# A Minibinder for a YopX-Domain Protein: Questions and Worked Answers

The target is a YopX protein domain-containing protein from Bacteroidota.

Target sequence: MRVKCKYCDVDLTDDLKEVQAPRQLKEVDGEDFIDRGQFFISDGEYYSGTKNQIIINKDDLRNSKNHPDLSRLNGCCGLDGLDGLNKVCVNGHEIGTEKSDCWIAHSIIFDNEKIKIE

Starting minibinder sequence: QNYIPVPLSSLDKLKNKISTREKPGITVSVEKKDGKYFAIIQREGRPPIEKEITKVLLDDNGKYILVYSDDGKERYYVV

Computed backbone of the complex, before any changes:
Amino acid sequence: MRVKCKYCDVDLTDDLKEVQAPRQLKEVDGEDFIDRGQFFISDGEYYSGTKNQIIINKDDLRNSKNHPDLSRLNGCCGLDGLDGLNKVCVNGHEIGTEKSDCWIAHSIIFDNEKIKIE
Amino acid sequence: QNYIPVPLSSLDKLKNKISTREKPGITVSVEKKDGKYFAIIQREGRPPIEKEITKVLLDDNGKYILVYSDDGKERYYVV
């Protein structure tokens, strides 16, 4: 599965393999939630309010940058992801939320309304 | 949104201000120590974290953006 920007069709990931079992995920503060090369369809348990959203390793995100609205980029040791979508594609279209602060497991959570799957 | 650099001394009027974010209870305050300014970032149930403020911006709504460096990257808190 590959994720693309819905608006401009730029590739946001390489091909990824699905993680089926939640026990394969790491719920450890400051550590990667999911391994590189993988994606997970959220069950909404660890990251509340994200049920059915695609979650990837933050290092698998391609052709992206931080949102230009600095109020979305709050965080102590990274992006806390508490102020809405904080990642955009290289063409400036909103795509998802990075969580990379020291008080949560690290990931990218896509907004399914902003992306498409190929 | 426009961001205008302002002097660090503009933070003197914020030295007792506490910015709190409802859920999950994050507070941010500014302290001046030895001629430097620090953001004190505190999440409920965790030890506070201190970051030296290297730059301050003012946004179009009159809010201050505290800028600090972490691991070679700029980080932000809007107060």
């Amino acid at each position: 599965m590959r994720v693309k920007c819905k608006y401009c069709d730029v590739d946001l990931t390489d091909d990824l393999k699905e993680v089926q079992a939640p026990r394969q995920l790491k719920e450890v503060d400051g550590e990667d939630f999911i391994d590189r090369g993988q994606f997970f369809i959220s069950d909404g348990e660890y990251y509340s309010g994200t049920k059915n959203q695609i979650i990837i390793n933050k290092d698998d995100l391609r052709n992206s940058k931080n949102h230009p609205d600095l109020s979305r980029l709050n965080g102590c040791c990274g992006l806390d992801g508490l102020d809405g979508l904080n990642k955009v594609c290289v063409n400036g279209h909103e795509i998802g939320t990075e969580k990379s602060d020291c008080w949560i497991a690290h990931s990218i959570i896509f907004d399914n309304e902003k992306i498409k799957i190929e | 949104q426009n961001y205008i650099p302002v002097p660090l001394s503009s933070l003197d009027k914020l030295k007792n201000k506490i910015s709190t974010r409802e859920k999950p209870g994050i507070t941010v305050s500014v302290e001046k120590k030895d001629g430097k300014y620090f953001a004190i970032i505190q999440r409920e149930g965790r030890p506070p974290i201190e970051k030296e403020i290297t730059k301050v911006l003012l946004d179009d709504n009159g809010k201050y953006i505290l800028v600090y460096s972490d691991d070679g990257k700029e980080r932000y808190y809007v107060v």

Every structure here is modelled, not measured, and each effect on binding is likewise a computational call, drawn from how a structure prediction model scored the interface.

## The last strand and the sheet facing Trp103

Candidate 1 makes one substitution in the binder's last strand, Arg75Lys. How does it compare with the starting design, which is the first baseline?

Prediction: Arg75Lys is expected to hurt badly. A candidate's substitutions are carried forward only when they are expected to help, so the baseline stays as it is. In the baseline, the binder's Arg75 lies against the target's Gly78. With lysine, the model finds no dependable placement for the binder, so no new contacts can be read. Lysine keeps the positive charge but has a slimmer end group, which suggests that charge alone does not do this job.

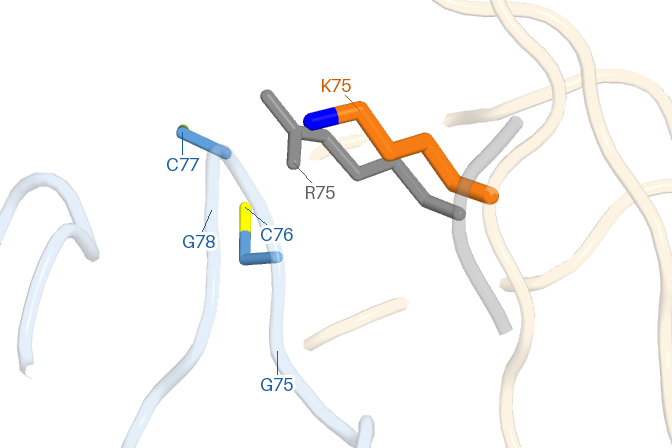
Close-up of Arg75Lys near the target's Gly75, Cys76, Cys77 and Gly78, with the old side chain in gray, the new one in orange and the target's residues in blue. Throughout, dashed lines are the polar contacts of just the one model drawn; the text counts only contacts that most of the models share.

Candidate 2 combines Arg43Phe, in the third strand, with Tyr77Leu, in the last. What should this pair do?

Prediction: the pair is expected to hurt badly, and the baseline stands. The binder's Arg43 had rested on the target's Trp103, while its Tyr77 covered the target's Asn74 and Gly75. Neither contact can be traced in the new model, whose placement is unreliable. Leucine is smaller than tyrosine and has no ring, which may leave Asn74 and Gly75 less well covered, but the two substitutions cannot be judged separately.

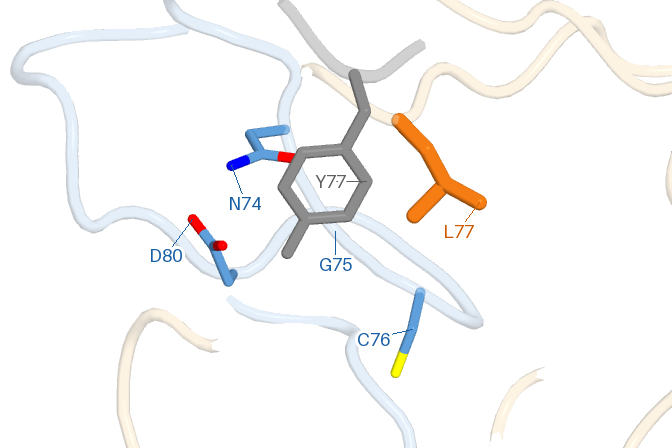
Close-up of Tyr77Leu, with the target's Asn74, Gly75, Cys76 and Asp80.

Candidate 3 works within the third strand: Ile41Arg together with Arg43Ala. Is this expected to help or hurt?

Prediction: it is expected to hurt, and by a wide margin, so nothing is carried forward. The binder's Ile41 had packed against the target's Cys76 and Trp103, with Arg43 also on Trp103. The new model gives no trustworthy interface. One likely reason is that the pair puts a charge where a greasy side chain sat and trims a long side chain to a stub. Which matters more is unknown.

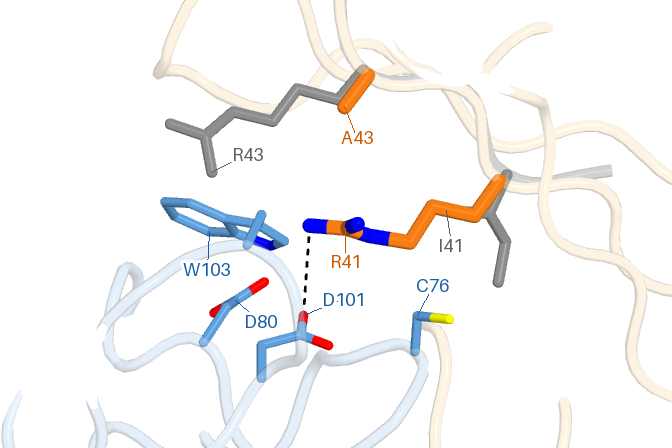
Close-up of Ile41Arg and Arg43Ala, with the target's Cys76, Asp80, Asp101 and Trp103.

## The loops and the edges of the site

Candidate 4 changes two binder loop residues: Tyr3Trp and Arg46His. What follows?

Prediction: this candidate is expected to hurt, though less severely than the first three, and the baseline is kept. Trp3 still packs on the target's Leu70, but the hydrogen bond from the tyrosine side chain to Leu70's backbone is gone. His46 still touches the target's Trp103 but no longer forms the salt bridge that Arg46 made with the target's Asp29. Losing two polar links fits the decline, with the share of each unresolved.

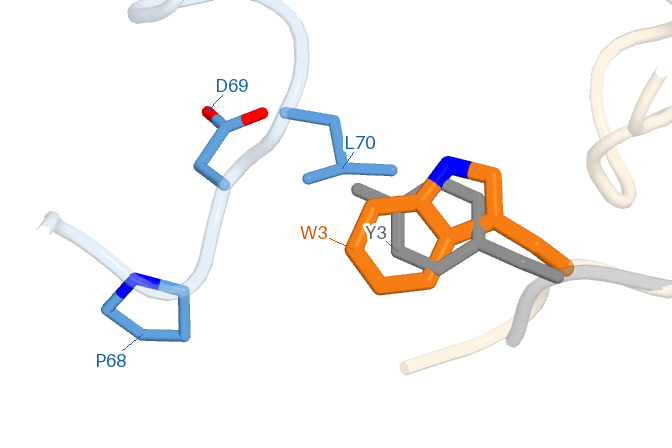
Close-up of Tyr3Trp, with the target's Pro68, Asp69 and Leu70.

Candidate 5 pairs Arg21Lys, in the first strand, with Tyr76Met, in the last. How does it fare?

Prediction: the combination is expected to hurt, and neither substitution is kept. The baseline's Arg21 packed on the target's Asn74 and Leu82 and made salt bridges with its Asp80 and Asp83. Tyr76 sat on the target's Leu70 and Leu73. No reliable new pose emerges to show what replaced these contacts. Methionine is greasy but has no aromatic ring, which may matter beside two leucines; the lysine could equally be at fault.

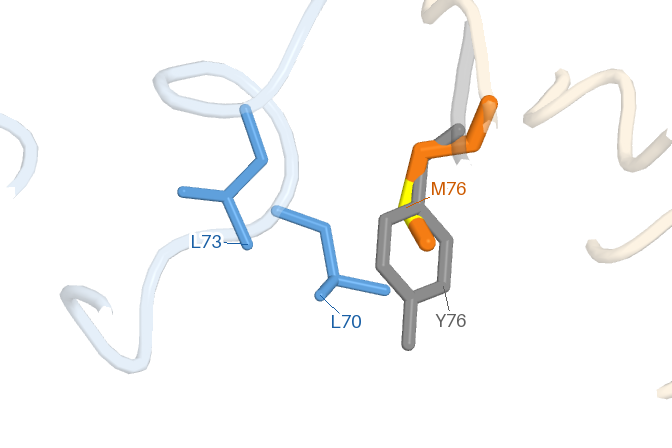
Close-up of Tyr76Met, with the target's Leu70 and Leu73.

Candidate 6 returns to the same last-strand position with a single substitution, Tyr76Glu. What is the outcome?

Prediction: Tyr76Glu is expected to hurt badly, leaving the baseline unchanged. In the baseline, the tyrosine lies over the target's Leu70 and Leu73. The model cannot place the glutamate version with any confidence. A likely reason is that a negative charge is poorly suited to a spot between two greasy leucines. Here the substitution stands alone, so the loss belongs to position 76.

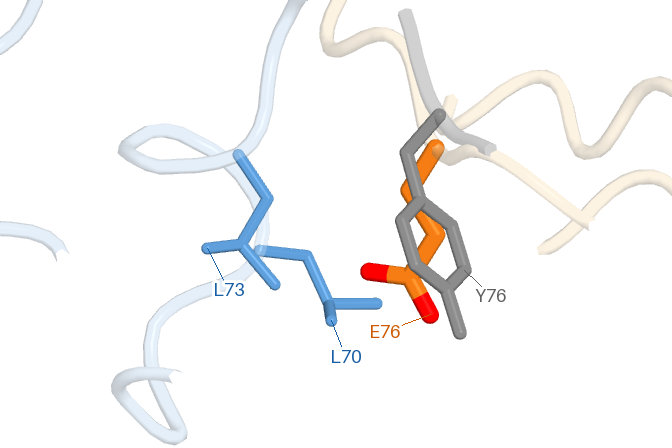
Close-up of Tyr76Glu, laid onto the earlier design's pose, with the target's Leu70 and Leu73.

## The strand beside Ser71 and Asn74

Candidate 7 joins Ile26Met, in the second strand, to Val78Pro, near the end of the last. What does this do?

Prediction: it is expected to hurt badly, and the baseline holds. The binder's Ile26 only grazed the target's Asp80, Leu82 and Trp103. Val78 did more, packing on the target's Ser71 and hydrogen bonding through its own backbone to Asn74. The modelled binding pose is lost. Proline tends to disrupt strands, so it is the likelier culprit, although the methionine was never tested apart from it.

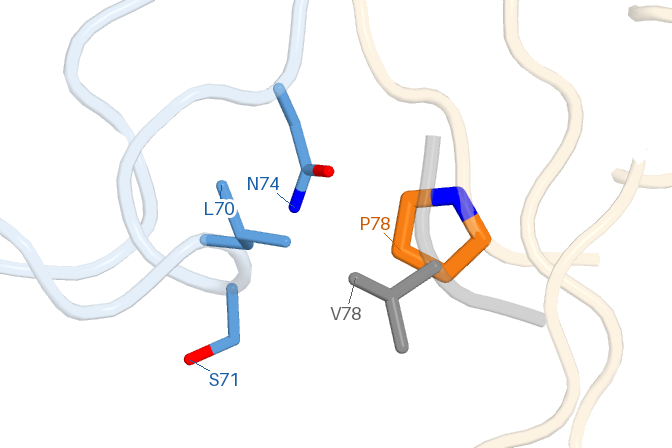
Close-up of Val78Pro, with the target's Leu70, Ser71 and Asn74.

Candidate 8 places an acid in the last strand: Arg75Glu, alone. Does the design gain or lose?

Prediction: Arg75Glu is expected to hurt badly, so Arg75 stays. The arginine's packing on the target's Gly78 has no readable replacement, because the model does not settle on a pose. Glutamate is shorter and reverses the charge. Since lysine also failed here, the sign of the charge is probably not the whole story; the arginine side chain itself seems to be needed.

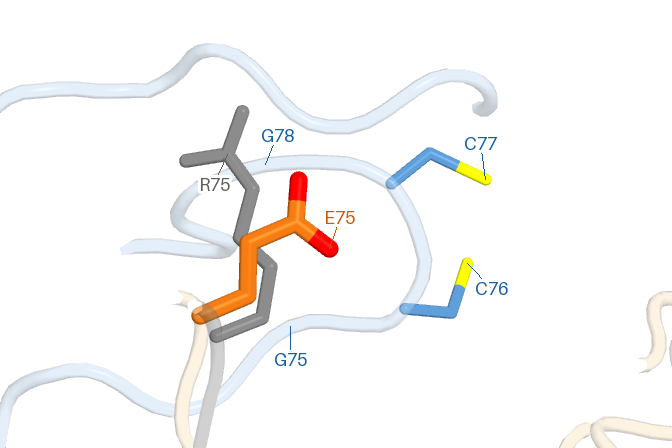
Close-up of Arg75Glu, with the target's Gly75, Cys76, Cys77 and Gly78.

Candidate 9 makes a single substitution near the end of the last strand, Val78Thr. How does it compare?

Prediction: Val78Thr is expected to help a great deal, and the baseline now carries Thr78. Threonine does locally what valine did: it packs on the target's Ser71 and keeps the backbone hydrogen bond to Asn74. Elsewhere, the binder's Arg43 side chain gains a hydrogen bond to Trp103's backbone, while Arg21 loses its contacts with the target's Asn74 and Leu82 and its salt bridge with Asp80. This mixed ledger does not explain so large a gain. Threonine is similar in size to valine but more polar, which may suit a spot beside a serine.

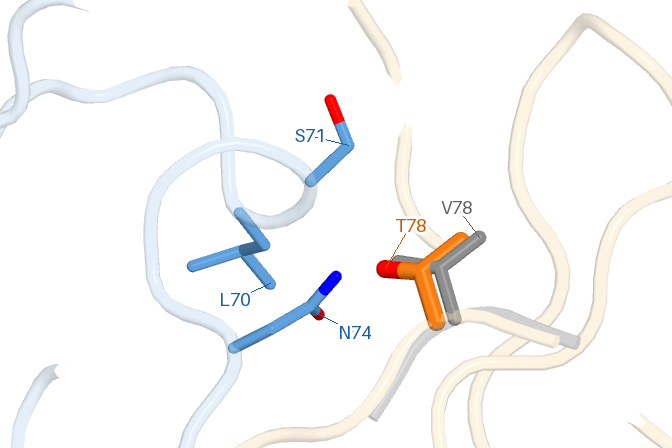
Close-up of Val78Thr, with the target's Leu70, Ser71 and Asn74.

## Around Cys76 and Leu70

Candidate 10 substitutes two buried-type residues: Ile49Thr, in the fourth strand, and Ile65Leu, in the sixth. What is expected?

Prediction: the pair is expected to hurt badly, and neither change is adopted. Thr49 still reaches the target's Cys76 but gives up Trp103, which Ile49 had also covered. Leu65 packs on the target's Leu70, where Ile65 had made only glancing contact. The binder's Tyr3 and Arg21 pick up new hydrogen bonds, yet Arg43 loses its bond to Trp103's backbone and Thr78 its packing on Ser71. The smaller, more polar threonine may weaken the greasy contact with Trp103, but the pair leaves this unproven.

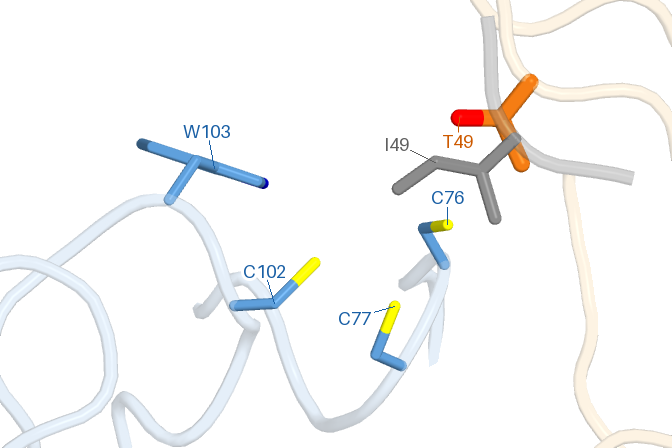
Close-up of Ile49Thr, with the target's Cys76, Cys77, Cys102 and Trp103.

Candidate 11 removes only a hydroxyl group from the last strand: Tyr76Phe. What changes?

Prediction: Tyr76Phe is expected to make little difference, and the baseline keeps its tyrosine. Phenylalanine still packs on the target's Leu70 and Leu73, and a hydrogen bond appears between its backbone and that of the target's Gly75. The aromatic ring probably does most of the work here, with the hydroxyl group dispensable.

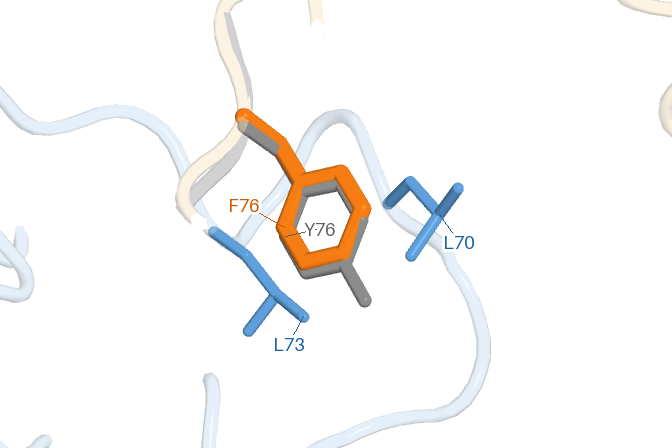
Close-up of Tyr76Phe, with the target's Leu70 and Leu73.

Candidate 12 brings charge to two tyrosine positions, Tyr3Glu in the first loop and Tyr77Arg in the last strand. What is the effect?

Prediction: it is expected to hurt badly, so both tyrosines remain. Glu3 still touches the target's Leu70 but loses the side-chain hydrogen bond to its backbone. Arg77 stays on the target's Asn74, drops Gly75, and forms a salt bridge with Asp80. The binder's Ile65 also comes to rest on Leu70. The added salt bridge evidently does not make up for what is lost, perhaps because both aromatic rings are gone.

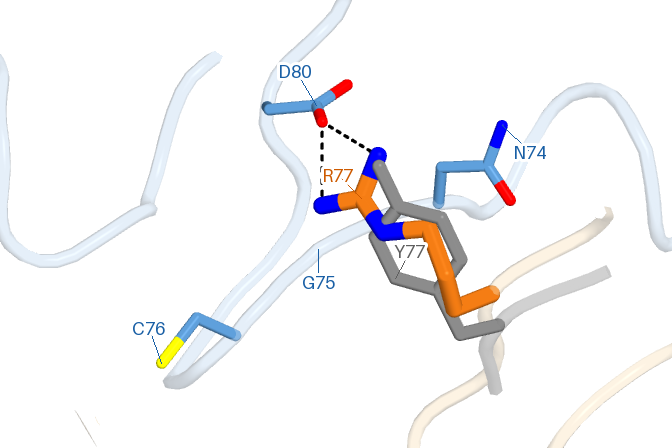
Close-up of Tyr77Arg, with the target's Asn74, Gly75, Cys76 and Asp80.

## The outer strands and Asp69

Candidate 13 pairs Ile65Leu, in the sixth strand, with Arg75Lys, in the seventh. How does it do against the Thr78 baseline?

Prediction: this pair is expected to hurt badly, and the baseline is untouched. In this baseline, the binder's Arg75 side chain hydrogen bonds to the backbone of the target's Cys77 and packs on Gly78, while Ile65 only brushes Leu70. The model offers no firm pose for the pair. Arg75Lys alone was also expected to hurt badly in the starting design, so the lysine is a plausible cause, though not an isolated one here.

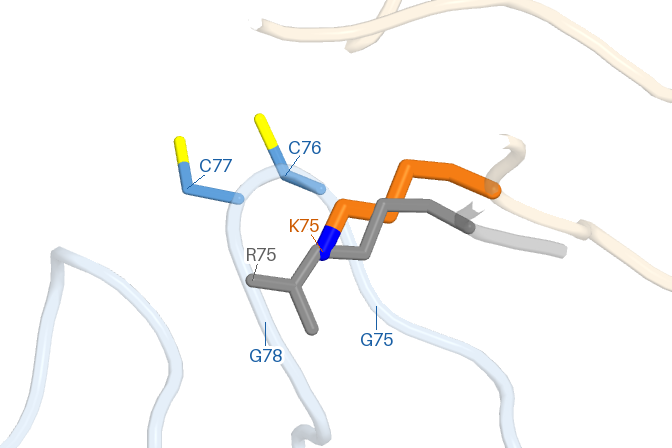
Close-up of Arg75Lys, with the target's Gly75, Cys76, Cys77 and Gly78.

Candidate 14 tries a long, positively charged side chain in the last strand: Tyr76Arg. What results?

Prediction: Tyr76Arg is expected to hurt badly, and Tyr76 is retained. The tyrosine's packing on the target's Leu70 and Leu73 cannot be recovered from the uncertain new model. Glutamate did as poorly at this position, so charge of either sign appears unwelcome beside the leucines.

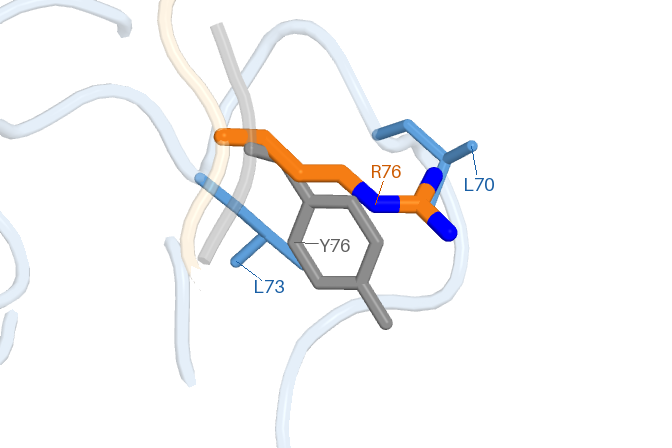
Close-up of Tyr76Arg, with the target's Leu70 and Leu73.

Candidate 15 alters the fifth strand, with Asp59Lys as its only substitution. What does it do?

Prediction: Asp59Lys is expected to hurt, and Asp59 is kept. The aspartate had no lasting contact with the target. The lysine forms a salt bridge with the target's Asp69, and the binder's Ile65 now packs on Leu70. On contacts alone this looks like an improvement, so they do not account for the result.

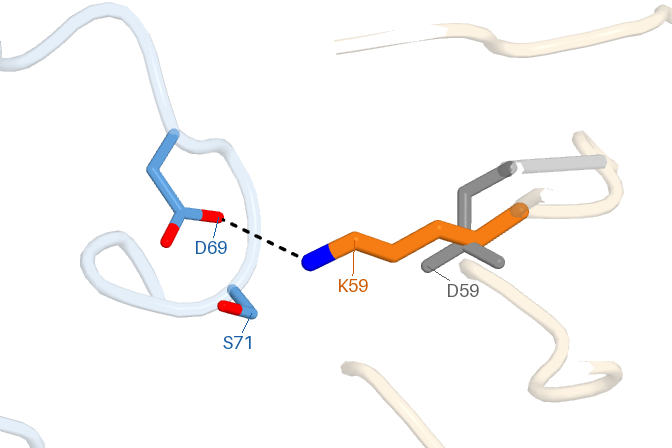
Close-up of Asp59Lys, with the target's Asp69 and Ser71.

Candidate 16 pairs Thr20Val, in the first strand, with Lys63Arg, in the sixth. What is the expected effect?

Prediction: the pair is expected to help, and Val20 and Arg63 join Thr78 in the baseline. Neither original residue had a steady contact with the target; Val20 still has none, and Arg63 just grazes Ser71. The clearer changes lie elsewhere. The binder's Arg21 side chain packs on Leu82 and hydrogen bonds to its backbone, and Ile65 settles on Leu70, while Arg43 loses its hydrogen bond to Trp103's backbone. The benefit may therefore be indirect, and it cannot be assigned to either substitution.

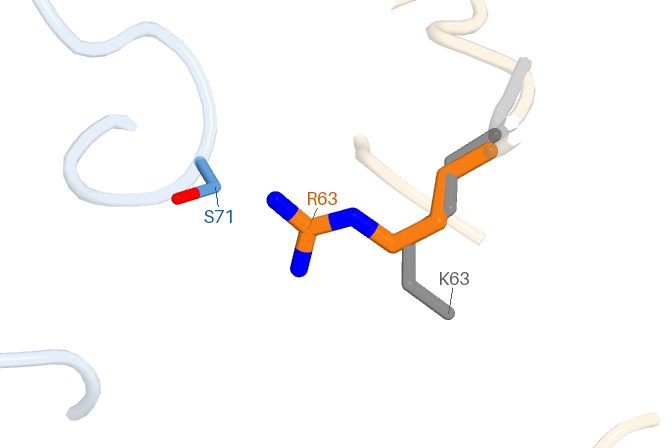
Close-up of Lys63Arg, with the target's Ser71.

Candidate 17 introduces two acids, Ile65Glu in the sixth strand and Tyr77Asp in the seventh. What happens?

Prediction: it is expected to hurt badly, with no change to the baseline. Ile65 had been packing on the target's Leu70, and Tyr77 on Asn74 and Gly75. The model no longer commits to a binding pose. Two negative charges replace a greasy side chain and an aromatic one, a poor match for Leu70 in particular, though the blame cannot be divided.

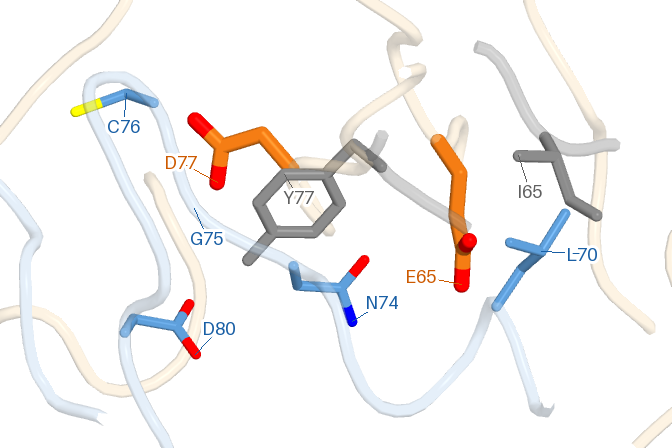
Close-up of Tyr77Asp and Ile65Glu, with the target's Leu70, Asn74, Gly75, Cys76 and Asp80.

Candidate 18 combines Asp59Lys, in the fifth strand, with Tyr77Gln, in the last. How does it compare?

Prediction: the combination is expected to hurt badly, and the baseline stays put. Lys59 reaches the target's Asp69 and Ser71, but Gln77 only skims Asn74, Gly75 and Cys76, where the tyrosine had packed firmly. Arg21 loses its hydrogen bond to Leu82's backbone, and Arg46 its packing on Trp103. Asp59Lys alone was expected to hurt less, in the previous baseline, which hints that glutamine adds harm, probably by lacking an aromatic ring.

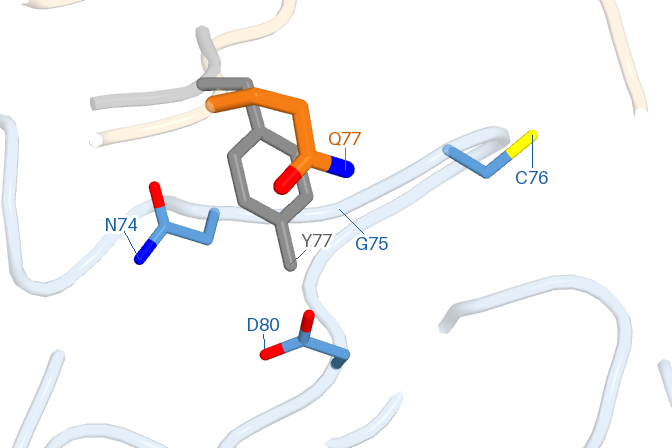
Close-up of Tyr77Gln, with the target's Asn74, Gly75, Cys76 and Asp80.

## The best design

The best design overall is the baseline from candidate 16. It carries Thr20Val, Lys63Arg and Val78Thr, and is expected to bind far better than the starting design.

Final minibinder sequence: QNYIPVPLSSLDKLKNKISVREKPGITVSVEKKDGKYFAIIQREGRPPIEKEITKVLLDDNGRYILVYSDDGKERYYTV

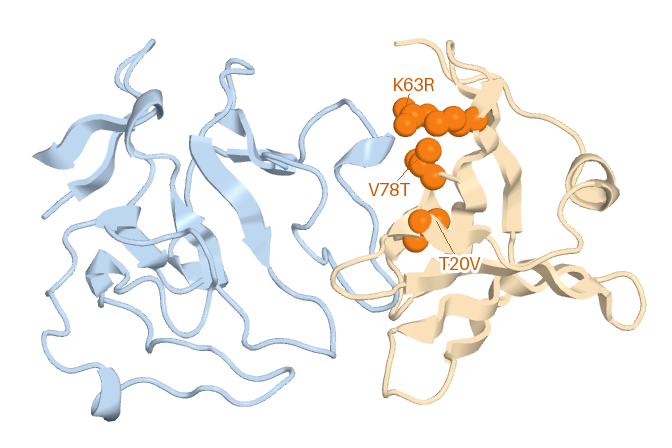
The whole final complex, with the target in pale blue, the binder in pale orange and the side chains that differ from the start shown as orange spheres.

## What this target wants from a binder

The predictions favor a last strand that keeps its character residue by residue. Position 76 needs an aromatic ring over the target's Leu70 and Leu73: phenylalanine does about as well as tyrosine, while either charge is expected to hurt badly. Position 75 calls for arginine beside Cys77 and Gly78, since neither lysine nor glutamate serves. Position 78 favors threonine over valine next to Ser71 and Asn74; proline looks unsuitable, though it was tested only in a pair.

Tyrosine also looks best at position 77, against Asn74 and Gly75. Leucine, arginine, aspartate and glutamine all came in losing pairs, so the case is consistent but not isolated.

Elsewhere the evidence is softer. The predictions favor keeping greasy side chains at 41 and 49 against Cys76 and Trp103, and at 65 near Leu70. They also favor keeping Tyr3 at Leu70's backbone, and arginines at 21, 43 and 46 near Leu82 and Asp83, Trp103, and Asp29. Every substitution at these positions was tested alongside another.

Avoid placing charge against the leucines, and do not count on a new salt bridge to rescue a design: Asp59Lys gained one with Asp69 and was still expected to hurt. Residues with little or no direct contact can matter too, as the helpful pair at 20 and 63 suggests. Whether any of these designs binds in reality remains unknown.